Scientist: The target is a metal-sensitive transcriptional regulator from Actinomycetota, and its site is a largely helical surface of nonpolar and charged side chains. The binder is a 75-residue minibinder that meets it with two helices.

Target sequence: MKRLRRIEGQIRGLQRMVEEDVYCIDILTQVSASTKGLQSFALQLLEEHLRHCVADAAVKGGDEIDAKVEEATKAIARMLRT

Starting binder sequence: DLGLLKDMEEALNRIETLIDELIAKLERKGKKILLRAARKLKRATNTAFAMFEKFRPAAIEQEARRAAKAAGIPQ

Co-folded model of the target and the binder:
């Protein structure tokens, strides 16, 4: 939650900067920071998901592990395309 | 915790709304370079939503298992 609140505040700040015609490089810097923050948040959620998947696979057996690894790989690939 | 999931979803929705408004403002002002950067930010938001949607069902299922286990424990 704290990370999402910070990102929301950054974007509210971006709106003010654009409205006040702040220097474009400063706006670009803040947009980049907000983008990286959202990507980091998405990665954190993926990490939590993988932790649960690995725990479940360890209980259920090895064949489930391959399916969970493929799912994780697809999610990582999606993040890298942005 | 289902309350946390609701709070996270609401925050993501507010963020999406703010970004859409930012993009509209940049379009009106004709800021092509800034607009390109803002669209990249929108794609990162979509990625965060996609990961949240994968996380939410797993978190709900885990909470339901925890509740069922607690209900099965004798007093």
């Amino acid at each position: 939650m704290k990370r999402l609140r910070r990102i929301e505040g950054q974007i509210r700040g971006l709106q003010r900067m654009v409205e006040e015609d702040v220097y474009c490089i400063d706006i670009l810097t803040q947009v980049s920071a907000s983008t990286k923050g959202l990507q980091s948040f998405a990665l954190q959620l993926l990490e939590e998901h993988l932790r649960h998947c690995v725990a479940d696979a360890a209980v259920k057996g090895g064949d489930e592990i391959d399916a969970k690894v493929e799912e994780a790989t697809k999610a990582i690939a999606r993040m890298l395309r942005t | 915790d289902l309350g946390l999931l609701k709070d996270m979803e609401e925050a993501l929705n507010r963020i999406e709304t703010l970004i859409d408004e930012l993009i509209a403002k940049l379009e009106r002002k004709g800021k092509k370079i800034l607009l390109r950067a803002a669209r990249k930010l929108k794609r990162a938001t979509n990625t965060a939503f996609a990961m949240f949607e994968k996380f939410r069902p797993a978190a709900i299922e885990q909470e339901a298992r925890r509740a069922a286990k607690a209900a099965g424990i004798p007093q």

Colleague: Every structure and outcome here is a computed prediction, with no experimental measurement behind it.

Scientist: If we introduce L12I in the binder's first helix, should we expect an improvement?

Colleague: No, expect a decline. Binder Leu12 rests against target Leu4 and Phe41, whereas isoleucine keeps only Leu4. Other contacts shift too, with binder Ile15 losing target Ile11 and binder Phe49 gaining target Leu38 and Phe41. Leucine's shape seems to suit this spot, so it stays.

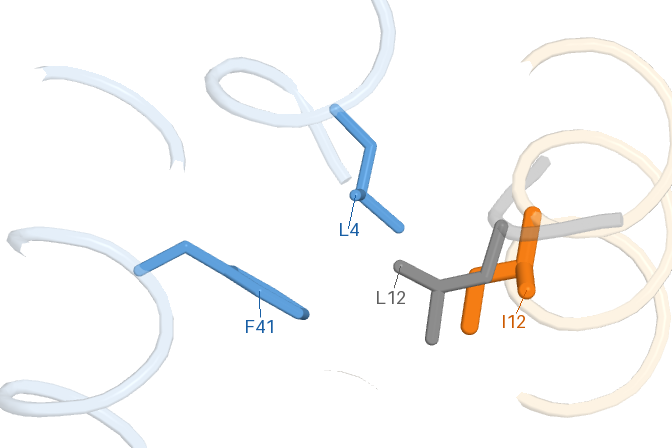
L12I is shown with the old side chain in gray, the new one in orange, and target Leu4 and Phe41 in blue. Here and below, any dashes link polar atoms that lie close in one sampled model; the description keeps to bonds found in a majority of the models.

Scientist: True or false: the L18Y variant would outperform the working design.

Colleague: False, the two are predicted to tie. In the first helix, binder Leu18 lies against target Ile11 and Arg12. Tyrosine trades Ile11 for Glu8 while keeping Arg12 and a backbone hydrogen bond to target Gln15. The exchange appears even, and leucine remains.

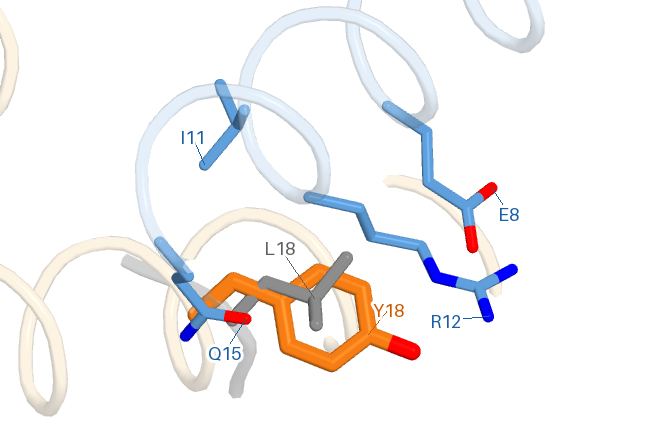
L18Y is shown with target Glu8, Ile11, Arg12 and Gln15.

Scientist: Does L12F strengthen or weaken the complex?

Colleague: It weakens the modelled complex. Phenylalanine still meets target Leu4 and Phe41, but binder Ile15 exchanges target Ile7 for Leu4, and binder Lys25 and Ile33 lose their packing against target Val18 and Leu28, respectively. The ring may disturb the surrounding fit. We keep Leu12, where being hydrophobic is apparently not enough.

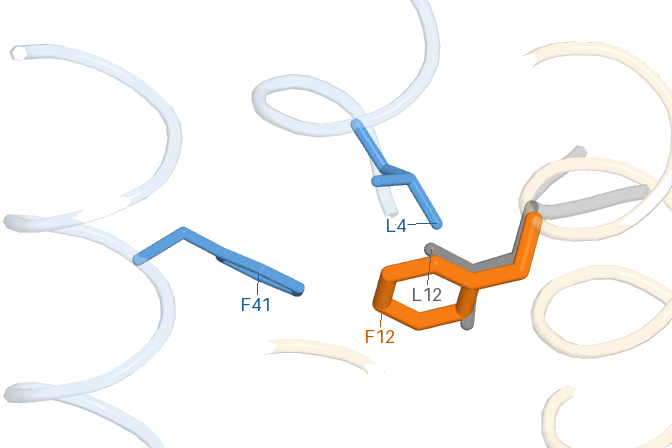
L12F is shown with target Leu4 and Phe41.

Scientist: If we introduce T47I in the second helix, should the binder improve?

Colleague: No, expect no meaningful change. Threonine and isoleucine both sit against target Met79. Both branch close to the backbone, and giving up the hydroxyl for more hydrocarbon brings no new partner. Binder Thr47 stays.

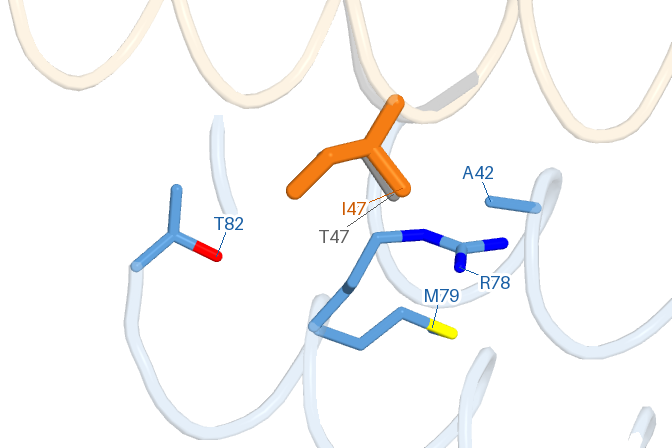
T47I is shown with target Ala42, Arg78, Met79 and Thr82.

Scientist: True or false: I19Y would bind the target better than the working design.

Colleague: False, it is predicted to do far worse. Binder Ile19, in the first helix, nestles against target Ile11. With tyrosine, the binder cannot be placed reliably, so there are no new contacts to interpret. A large ring may not fit this nonpolar spot, and we retain isoleucine.

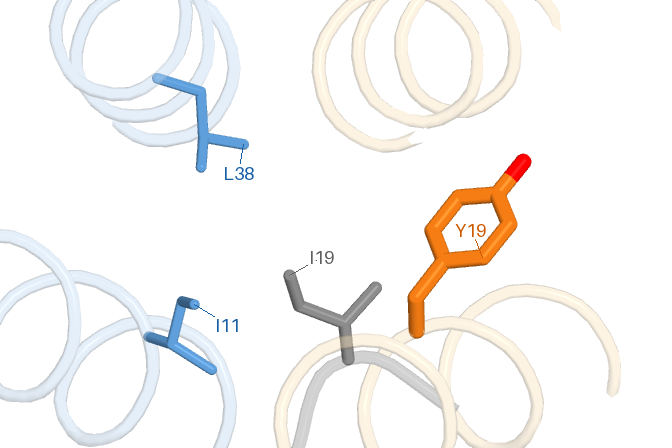
I19Y is shown with target Ile11 and Leu38.

Scientist: Does L41R strengthen or weaken the complex?

Colleague: The prediction is a severe weakening. Binder Leu41, in the second helix, fits against target Val31, Ser34 and Thr35, while the arginine design has no dependable bound arrangement. None of those target residues can offset a positive charge, so burying one there is probably costly. Leucine stays.

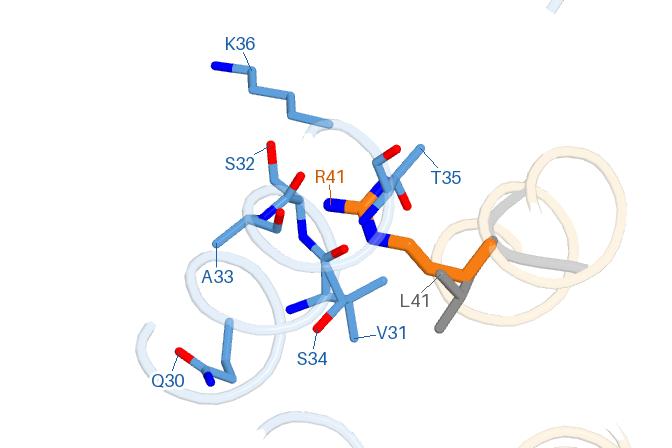
L41R is shown overlaid on the earlier design's pose, with target Gln30 through Lys36.

Scientist: With F52H, should we expect the binder to improve?

Colleague: No, expect about the same result. Binder Phe52, in the second helix, leans on target Leu45, which the smaller, more polar histidine only grazes. That suggests this particular contact contributes little. The working design keeps phenylalanine.

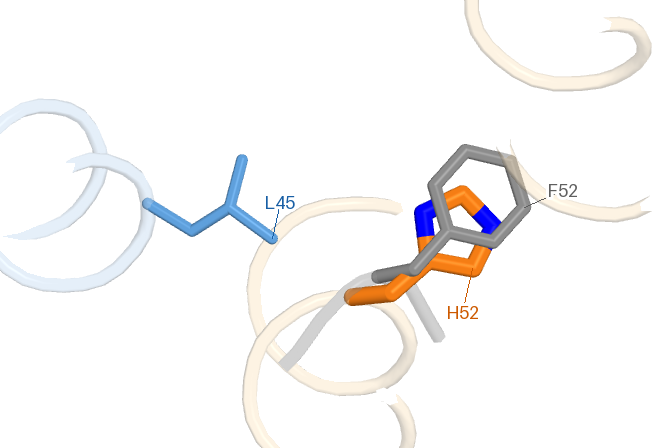
F52H is shown with target Leu45.

Scientist: True or false: the A58T variant would outperform the working design.

Colleague: True, it is predicted to outperform it. Binder Ala58, in the second helix, hardly reaches target His49. Threonine hydrogen-bonds to that histidine and rests against target His52, so its hydroxyl and extra bulk plausibly suit these polar rings. Elsewhere, binder Met8 gains target Leu45 and binder Lys54 gains a backbone hydrogen bond to His49, although binder Glu61 approaches the similarly charged target Asp56. A58T joins the working design.

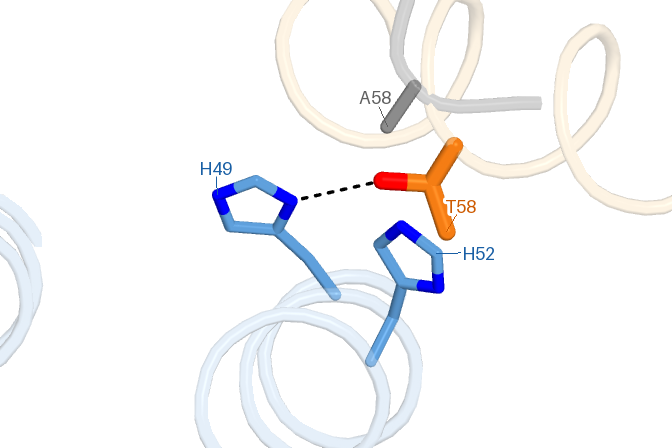
A58T is shown with target His49 and His52.

Scientist: Does A44G strengthen or weaken that complex?

Colleague: It is expected to weaken it. The methyl group of binder Ala44 sits against target Leu38, and glycine leaves almost none of that contact. Glycine's flexibility could also destabilize the second helix. We keep alanine.

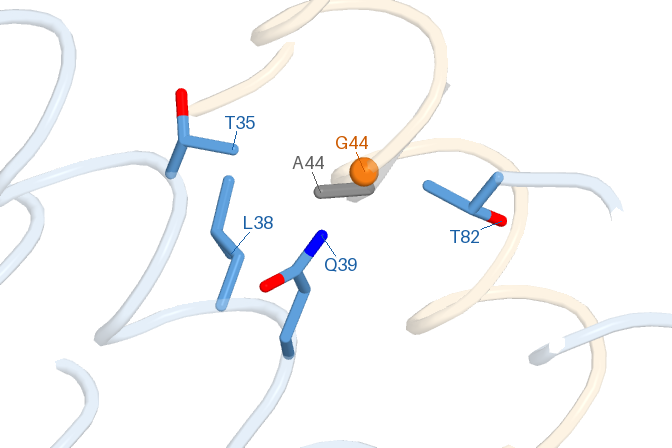
A44G is shown with target Thr35, Leu38, Gln39 and Thr82.

Scientist: If we introduce F55Y, should we expect an improvement?

Colleague: Yes, improvement is expected. At this second-helix position, either ring lies against target Leu45 and Glu48, so the contacts do not explain the gain. A hydroxyl might be more comfortable beside the charged glutamate, but no new hydrogen bond appears. F55Y is carried forward with A58T.

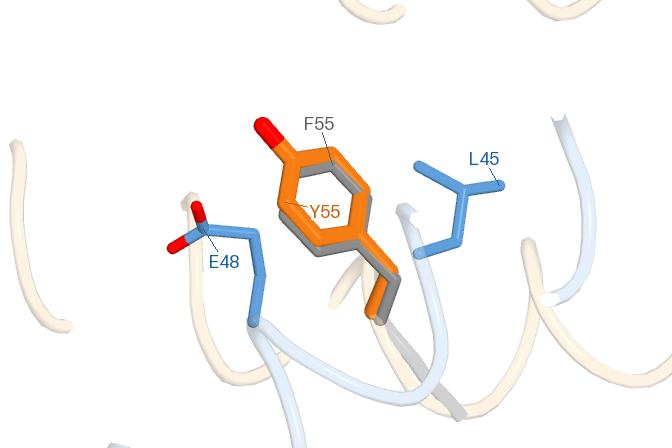
F55Y is shown with target Leu45 and Glu48.

Scientist: True or false: L4E would outperform the working design.

Colleague: False, a tie is predicted. Binder Leu4, near the start of the first helix, contacts target Met1, which glutamate merely brushes. Binder Met8 and Ala48 also lose target Phe41, without an evident penalty. This end of the helix may be exposed enough to tolerate a charge, but leucine remains.

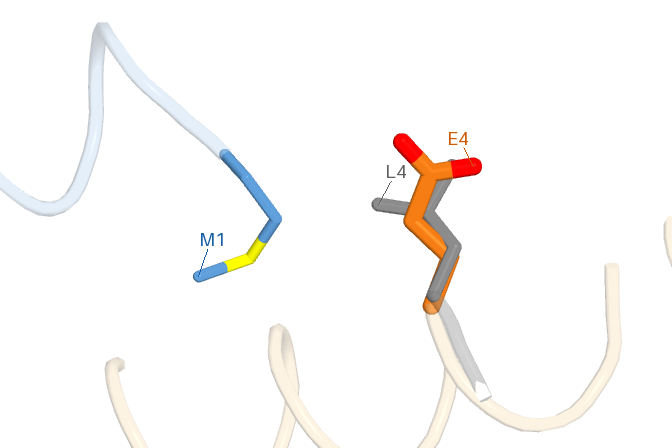
L4E is shown with target Met1.

Scientist: Does N46M strengthen or weaken the complex?

Colleague: It does neither in the prediction. Binder Asn46, in the second helix, is only just within reach of target Arg78, and so is methionine. The longer, nonpolar side chain seems to find nothing to settle against, and asparagine stays.

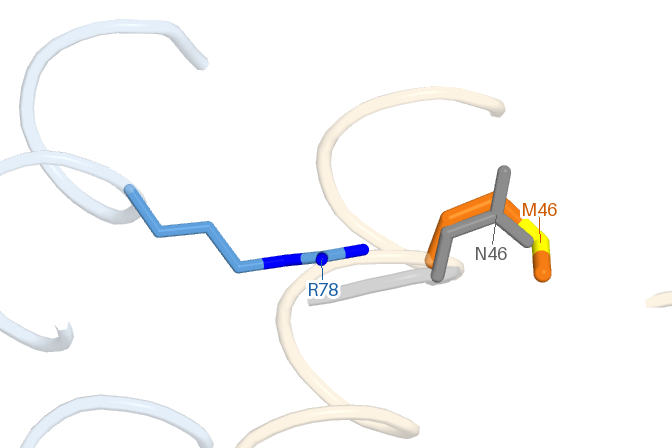
N46M is shown with target Arg78.

Scientist: If we introduce A44F, should the binder improve?

Colleague: No, expect little difference. In the current working design, binder Ala44 only skims target Thr35, Leu38, Gln39 and Thr82. Phenylalanine presses against them all, and binder Leu34 picks up target Cys24. Perhaps the cost of accommodating a ring among mostly polar neighbours offsets the added packing. Alanine is retained.

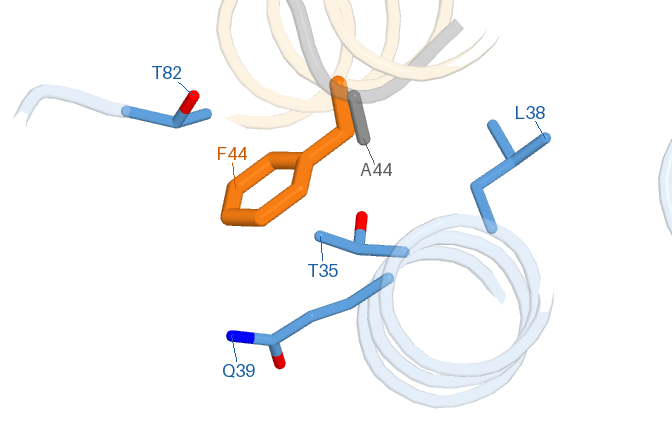
A44F is shown with target Thr35, Leu38, Gln39 and Thr82.

Scientist: True or false: the I19W variant would outperform the working design.

Colleague: False, it is predicted to fall far behind. Binder Ile19 contacts target Ile11, but tryptophan leaves the binder's placement uncertain. Together with the tyrosine result, this suggests too little room for a bulky aromatic side chain. Isoleucine stays.

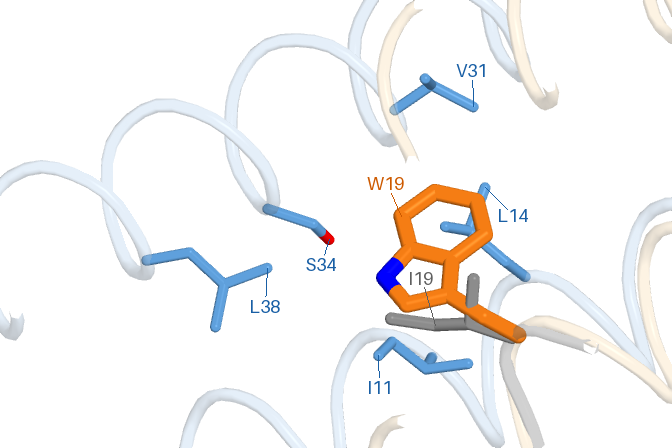
I19W is shown with target Ile11, Leu14, Val31, Ser34 and Leu38.

Scientist: Does K54I strengthen or weaken the complex?

Colleague: It strengthens the modelled complex. Binder Lys54, in the second helix, has packing and a backbone hydrogen bond with target His49, plus a salt bridge to target Glu71. Isoleucine gives up those polar bonds and settles against target His49, Ala75 and Arg78. Binder Ala44 also gains target Thr35 and Leu38, while binder Met51 trades target Ala75 for Leu45. Nonpolar packing seems worth more here than the salt bridge, and removing a positive charge near Arg78 may help. K54I is carried forward.

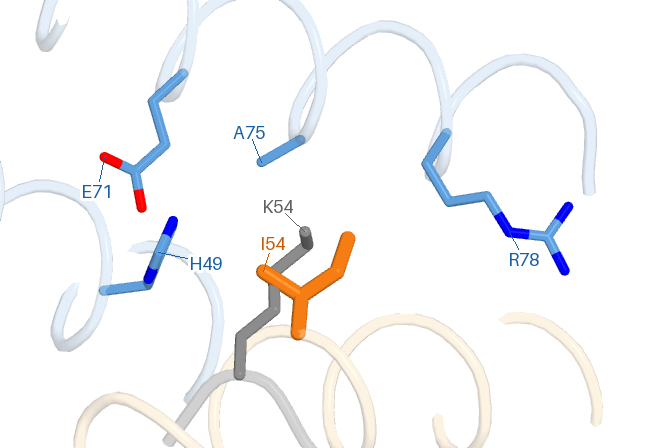
K54I is shown with target His49, Glu71, Ala75 and Arg78.

Scientist: If we introduce E21Y, should we expect an improvement?

Colleague: No, expect no meaningful change. Binder Glu21, in the first helix, makes only glancing contact with target Gln15, as does tyrosine. The position probably lies at the rim of the interface, and glutamate stays.

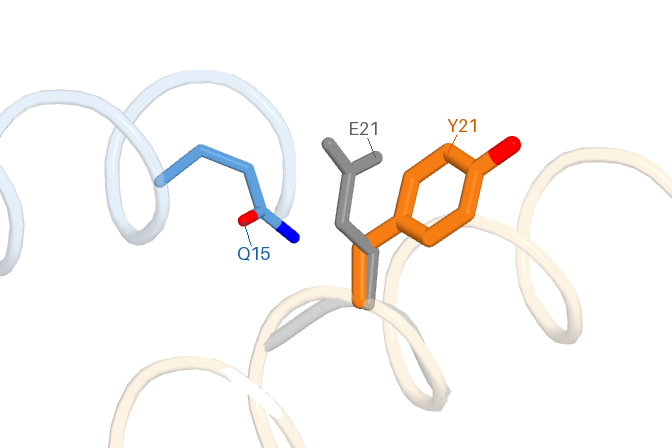
E21Y is shown with target Gln15.

Scientist: Which design comes out best overall?

Colleague: The one combining K54I, F55Y and A58T. It is predicted to be far better than the start, and its interface is modelled with confidence.

Its sequence is: DLGLLKDMEEALNRIETLIDELIAKLERKGKKILLRAARKLKRATNTAFAMFEIYRPTAIEQEARRAAKAAGIPQ

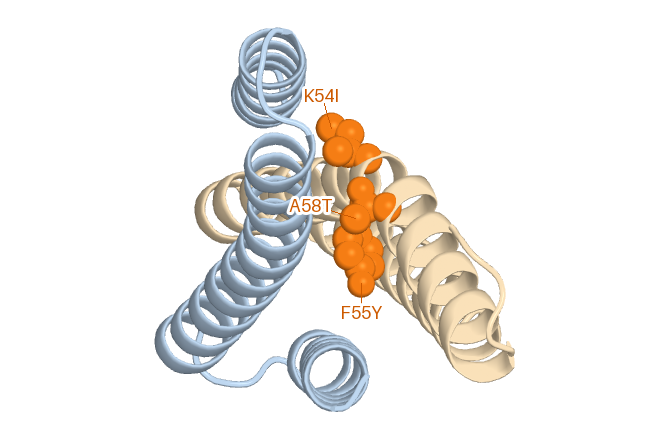
The whole final complex is shown with the target in pale blue, the binder in pale orange, and the K54I, F55Y and A58T side chains as orange spheres.

Scientist: What does this target want from a binder?

Colleague: The predictions favor a closely fitted nonpolar core. On the binder, that means leucine at position 12 against target Leu4 and Phe41, isoleucine at 19 against target Ile11, and leucine at 41 against target Val31, Ser34 and Thr35. Position 44 does better with alanine than glycine, and phenylalanine adds no clear benefit. Binder Met8, Ile15 and Met51 also pack broadly, and binder Arg14, Lys25, Lys29 and Arg65 pair with target Glu8, Glu19, Asp21 and Asp56, respectively, though no substitution tests their importance.

Along the binder's second helix, the predictions favor nonpolar isoleucine at 54 against target His49, Ala75 and Arg78, tyrosine at 55 beside target Leu45 and Glu48, and a small hydrogen-bonding threonine at 58 by target His49 and His52. Binder positions 4, 18, 21, 46, 47 and 52 tolerate the substitutions tried without gaining from them. The things to avoid, according to the predictions, are isoleucine or phenylalanine at 12, glycine at 44 and, above all, large rings at 19 or arginine at 41.